User: An arginine sits on a helix of my target, a DUF4157 domain-containing protein from Gammaproteobacteria, offering a positive charge among hydrophobic neighbours. How does my nanobody meet it?

Target: MQELCASLLAFLLAAGATEAPLPPCPSLVVVAPETLARLACSGPCEAAGAYYAATAHSVYLPAGFDADDVQQRGILLHELVHYLQDLRGEFTRGDCHAGLLREVQAFRWQERYLQTQGAWQPVSMALLGYGCAGEPS

Starting nanobody: DVQLQASGGGSVQAGGSLRLSCVASQNISDFFLIGWYRQVPGSQRERVALILSGQTKYAGSVEGRFTISRDNAKNSIYLQMNNLKPEDSAVYYCRAIDDSDYWGQGTQVTVSS

Predicted structure:
């Protein structure tokens, strides 16, 4: 798990998502899938494949996370983008639009990674469900 | 900062066509999301058409009648609107997202029966 995390951070550095020096991996915490859903969502949901918790500086992964599954590697990479954003102080802005832009970047890097792996999917279409009060996504 | 200038609105009879244009002040090839939205007074702005990661998406009410496109050489985003209906009357706004979220000033479309 640590080797995968290090390789994904190295990809993000090489692709220009961050600058040297490369930070160490965040804590990687394995939890039950239902626990992950509660952490990632305000109620039951099925969308969470991983979750970065800025208050804990940790990435939460489901029991049964499969490092050989390219889509799951892409999900971990998405949360590592949030880790890098947190290290840059981007979570100190609490407004909804700042959250939207953070998700845009995380999906952009996730799709780029999937493309290099020959496994591109339009994961950014999830942004269509992201709304700020009084404005459409 | 990117500036978006929308144009091409006007008045047209039902069944007619219009083409909206949105000119960006700089290169749009790196924009992650490009789209057209519309707003009727007293309502929230609604999504009409967008290009997101190279894929197009349309509101169900305009699918088959409207076509979003772009021309990177002209830094322009277009909305071709065919078979217009009175319910298509609105102010139309272009939008673009890269590292920031940009909106055009809007252009009025009025479709009369």

Expert: All structures and effects here are predictions, with no binding measurements behind them. Numbering is sequential along each chain, not an antibody scheme. That residue, target Arg108, forms a salt bridge with binder Asp99 and a hydrogen bond with the backbone of binder Asp30. Binder Phe32 lies against it, while binder Leu50 and Leu52 cover target Leu128.

User: True or false: mutating the binder's aspartate 30 to glutamate and arginine 95 to proline would boost predicted affinity.

Expert: False; predicted affinity falls. Binder Asp30 bonds to target Arg108 and binder Arg95 grazes target Leu100, but the variant has no reliable placement. Proline may distort the start of CDR3.

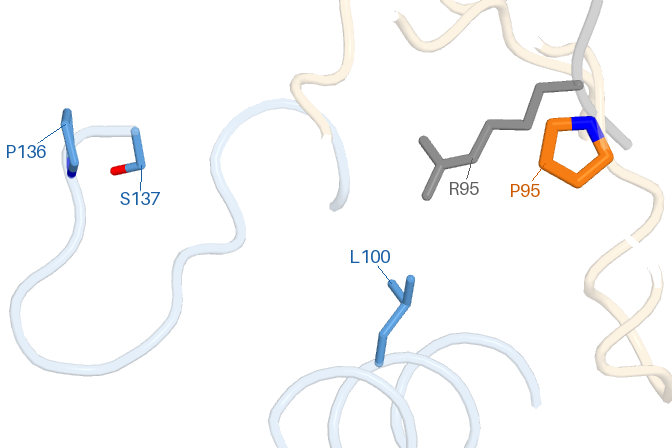
Arginine 95 to proline, with the old side chain gray, the new one orange, and target Leu100, Pro136 and Ser137 blue. The close-ups each come from a single predicted structure, whose polar contacts are dashed; the discussion ignores those that don't recur across predictions.

User: Which direction does affinity move with leucine 52 to phenylalanine and aspartate 101 to tyrosine?

Expert: Downward, in the prediction. Binder Leu52 rests on target Met125 and Leu128, while binder Asp101 skims the surface. The rings may crowd the interface, though their positions are uncertain.

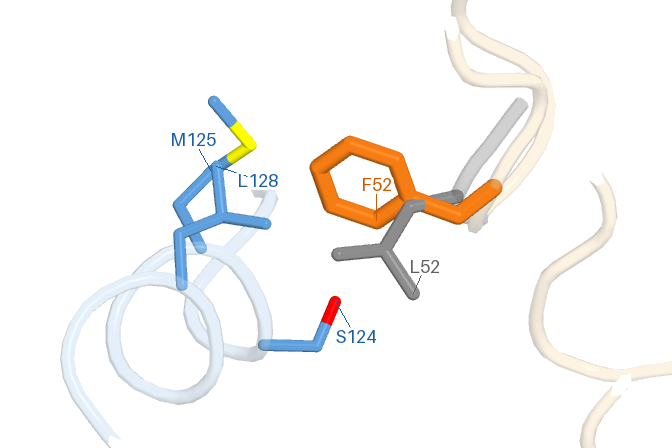
Leucine 52 to phenylalanine, with target Ser124, Met125 and Leu128.

User: What happens to binding with arginine 95 to leucine and serine 100 to isoleucine?

Expert: It is predicted to stay put. Binder Leu95 settles against target His97, and Ile100, like the serine, only brushes target Leu101. The nanobody shifts, trading hydrogen bonds in what may be an even exchange.

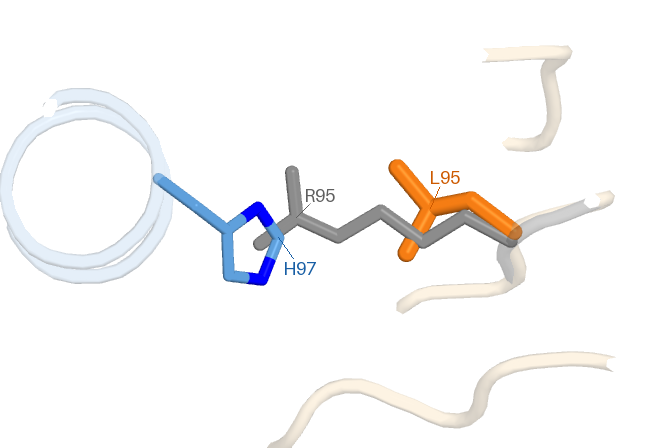
Arginine 95 to leucine near target His97, with the old binder overlaid on the new pose.

User: Is aspartate 98 to glutamate with serine 100 to methionine an improvement or a regression?

Expert: Neither; computed binding is on par. Binder residue 98, previously marginal, gains a backbone hydrogen bond to target Gln105, perhaps offsetting the loss of binder Asp99's salt bridge. Binder Met100 remains peripheral.

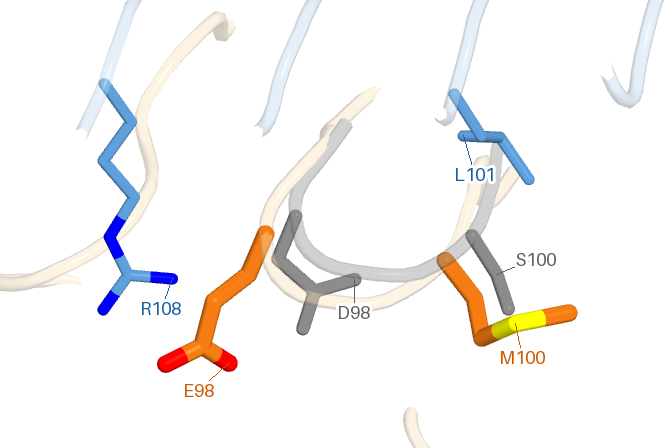
Aspartate 98 to glutamate and serine 100 to methionine, with target Leu101 and Arg108.

User: Does phenylalanine 32 to valine with glutamine 55 to glutamate favour binding or disfavour it?

Expert: Neither, the predictions suggest. Valine keeps the ring's contacts with target Val104 and Arg108 but loses Ser124 and Leu127. Binder residue 55 leaves target Pro122, and binder Asp99's salt bridge breaks, so these contacts seem dispensable.

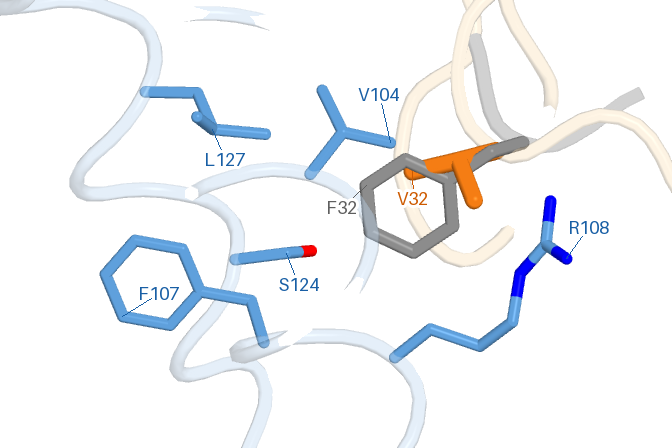
Phenylalanine 32 to valine, with target Val104, Arg108, Ser124 and Leu127.

User: True or false: arginine 95 to histidine with aspartate 98 to leucine would raise affinity.

Expert: False; modelled affinity drops. Both original residues only graze the target, and the variant cannot be placed reliably, so contacts don't explain the loss.

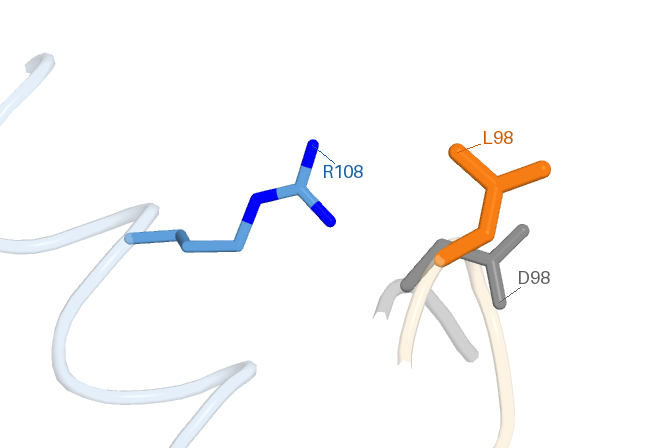
Aspartate 98 to leucine, with target Arg108.

User: Which way does affinity move with phenylalanine 32 to tryptophan and isoleucine 97 to threonine?

Expert: Downward, as predicted binding goes, so the starting design remains the baseline. Both original side chains lean on target Val104, and the variant finds no convincing fit. Tryptophan may be too bulky, or threonine too polar.

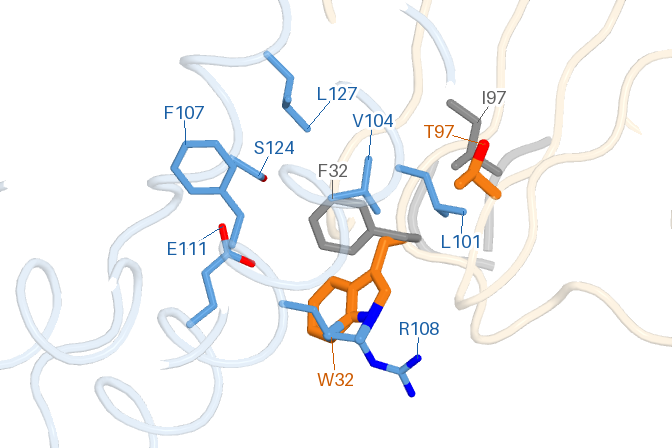
Phenylalanine 32 to tryptophan and isoleucine 97 to threonine, with target Leu101, Val104, Arg108 and Leu127.

User: What happens to binding with aspartate 30 to isoleucine and aspartate 99 to tyrosine?

Expert: It is predicted to rise sharply, making this the baseline. Binder Tyr99 replaces the salt bridge with packing against target Arg108 and Trp109, and its backbone bonds to target Gln105. An aromatic ring suits those flat arginine and tryptophan groups. Binder Ile30 gives up the backbone bond to Arg108. The nanobody also shifts, bringing its Leu33 onto target Leu100 and its framework onto target His97. Tyrosine looks the likelier contributor, but neither mutation is tested alone.

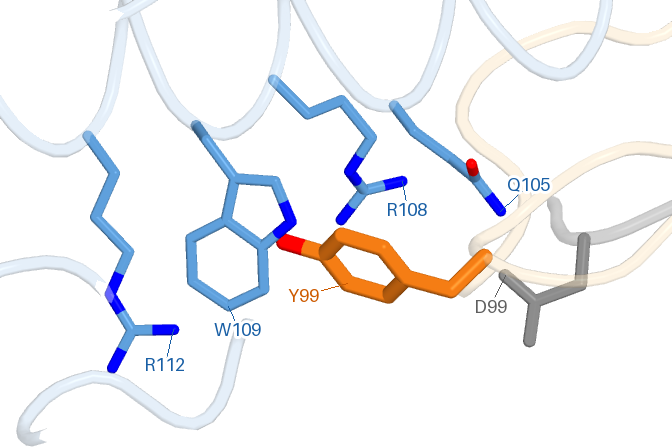
Aspartate 99 to tyrosine, with target Gln105, Arg108, Trp109 and Arg112.

User: Is leucine 33 to proline with leucine 52 to phenylalanine an improvement or a regression?

Expert: A large predicted regression. The leucines cover target Leu100, Leu127 and Leu128, and no dependable pose emerges without them. Proline may disrupt the backbone, and phenylalanine may again be too large.

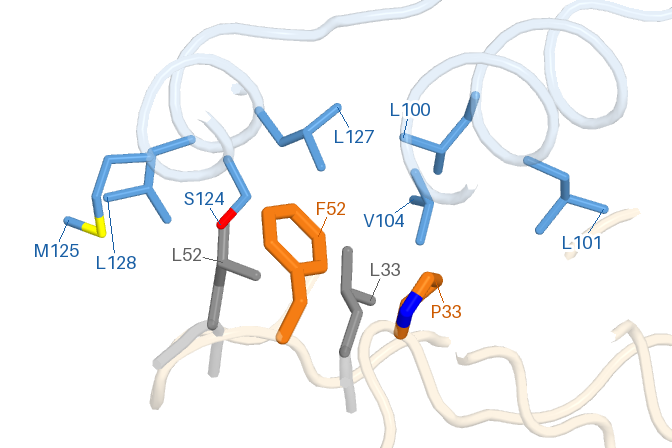
Leucine 33 to proline and leucine 52 to phenylalanine, with target Leu100, Val104, Leu127 and Leu128.

User: Does leucine 33 to phenylalanine with tyrosine 99 to aspartate favour binding or disfavour it?

Expert: It strongly disfavours modelled binding. Binder Phe33 keeps target Leu100 and adds Val104, while binder Asp99 regains its salt bridge but abandons target Trp109. Charge pairing may be a poor substitute for the tyrosine's packing, although bulk at 33 could also hurt.

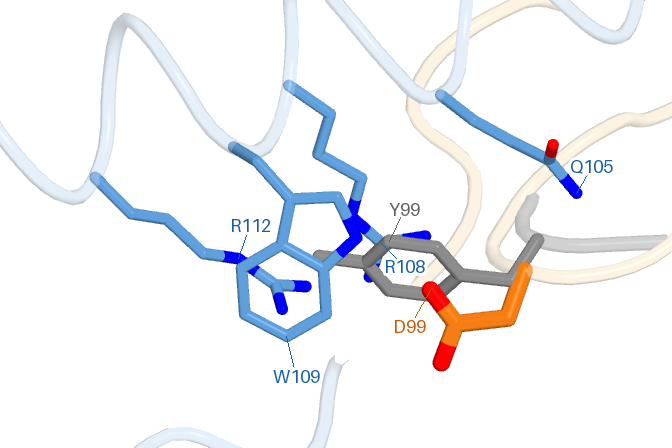
Tyrosine 99 to aspartate, with target Gln105, Arg108, Trp109 and Arg112.

User: True or false: glutamine 55 to lysine would boost affinity.

Expert: False; predicted affinity stays level, and glutamine remains. Either side chain lies along target Met125 and Leu128, so the added charge seems unimportant.

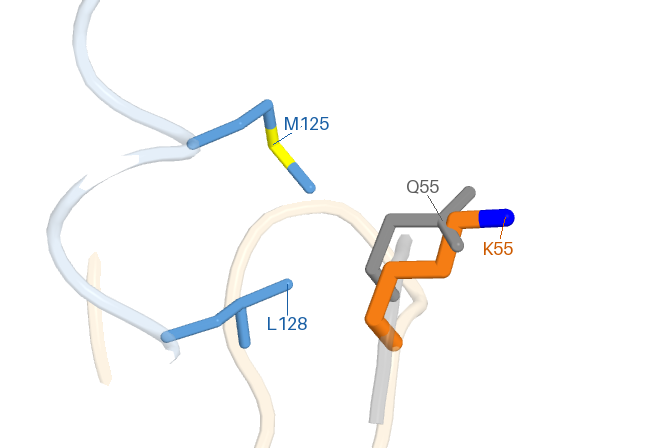
Glutamine 55 to lysine, with target Met125 and Leu128.

User: Which direction does affinity move with phenylalanine 32 to alanine and tyrosine 58 to serine?

Expert: Upward in the prediction, and both mutations join the baseline. Alanine surrenders the ring's contacts with target Val104, Arg108 and Ser124, which binder Leu33, Phe31 and Leu52 respectively take up. Removing bulk may let these neighbours settle closer. Binder residue 58 has no consistent contact either way, but could contribute indirectly.

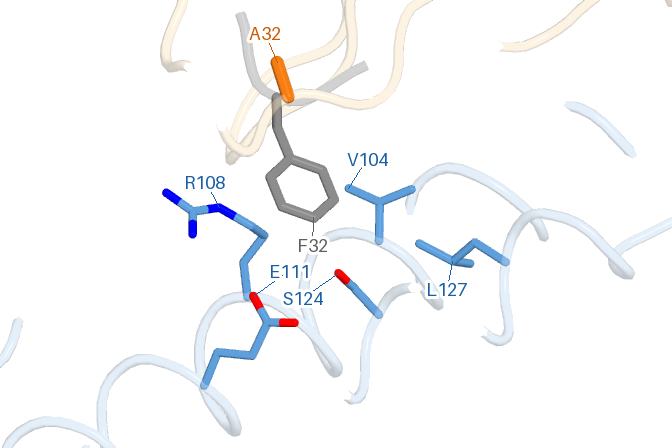
Phenylalanine 32 to alanine, with target Val104, Arg108 and Ser124.

User: What happens to binding in the serine 53 to tyrosine variant?

Expert: It is expected to go up, and this becomes the baseline. Serine only brushes target Met125, whereas tyrosine packs against target Glu111, Trp120, Pro122 and Met125 and hydrogen-bonds to Glu111. This lone mutation earns the credit, probably because a hydroxyl-tipped ring suits a hydrophobic patch bordered by an acid.

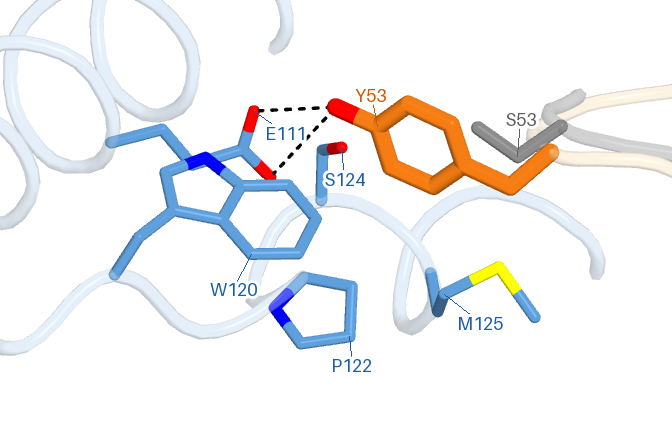
Serine 53 to tyrosine, with target Glu111, Trp120, Pro122 and Met125.

User: Is leucine 33 to tryptophan with arginine 95 to histidine an improvement or a regression?

Expert: A steep regression in computed binding. Tryptophan reaches the same target residues as leucine, while histidine loses arginine's hydrogen bond to the backbone of target His97 and most of its packing there. Binder Phe31 also leaves target Arg108, and binder Ile97 leaves target Leu100, suggesting that the larger ring may wedge the surfaces apart.

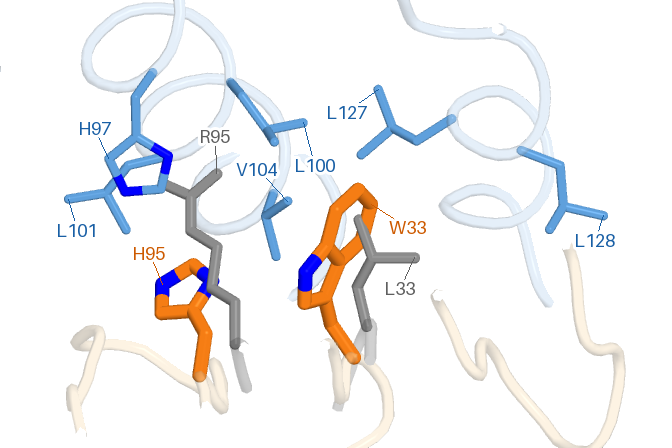
Leucine 33 to tryptophan and arginine 95 to histidine, with target His97, Leu100, Val104 and Leu127.

User: Does lysine 57 to phenylalanine with aspartate 98 to methionine favour binding or disfavour it?

Expert: It heavily disfavours predicted binding. Phenylalanine rests on target Leu128 as lysine does, but methionine cannot keep the salt bridge that binder Asp98 makes with target Arg108 in this baseline. That loss is the likelier cause, though it isn't isolated.

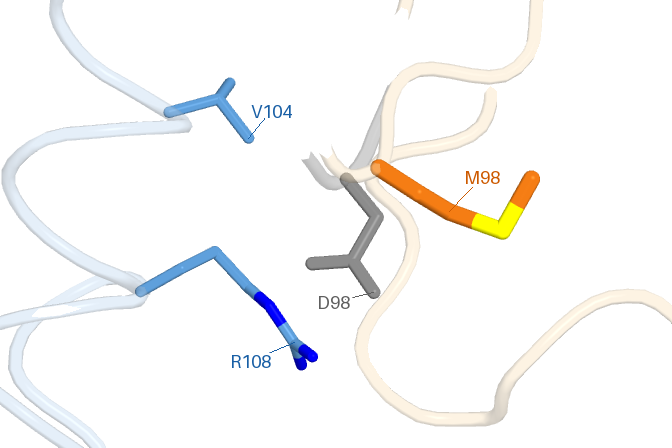
Aspartate 98 to methionine, with target Val104 and Arg108.

User: Which design comes out best?

Expert: The one carrying Ile30, Ala32, Tyr53, Ser58 and Tyr99, predicted to bind far better than the start.

Final nanobody: DVQLQASGGGSVQAGGSLRLSCVASQNISIFALIGWYRQVPGSQRERVALILYGQTKSAGSVEGRFTISRDNAKNSIYLQMNNLKPEDSAVYYCRAIDYSDYWGQGTQVTVSS

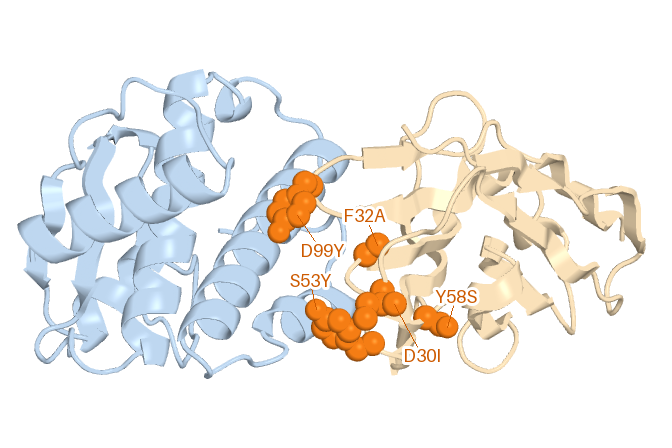
The final complex, with the target pale blue, the binder pale orange and the mutated side chains as orange spheres.

User: What does this target want from a binder?

Expert: The predictions favour surrounding target Arg108 with aromatic rings at binder positions 31 and 99 and an acid at 98. They also favour tyrosine at 53, reaching target Glu111 and Trp120. Medium aliphatic side chains at binder positions 33, 50, 52 and 97 cover the hydrophobic surface around target Leu100, Val104, Met125 and Leu128, while binder Arg95 and the framework hold target His97. A small residue at 32 appears to leave room for this arrangement.

Avoid proline or histidine at binder position 95, proline at 33, larger rings at 32, 33 or 52, and hydrophobic replacements at 98. Each of these warnings comes from paired mutations, so individual blame remains uncertain.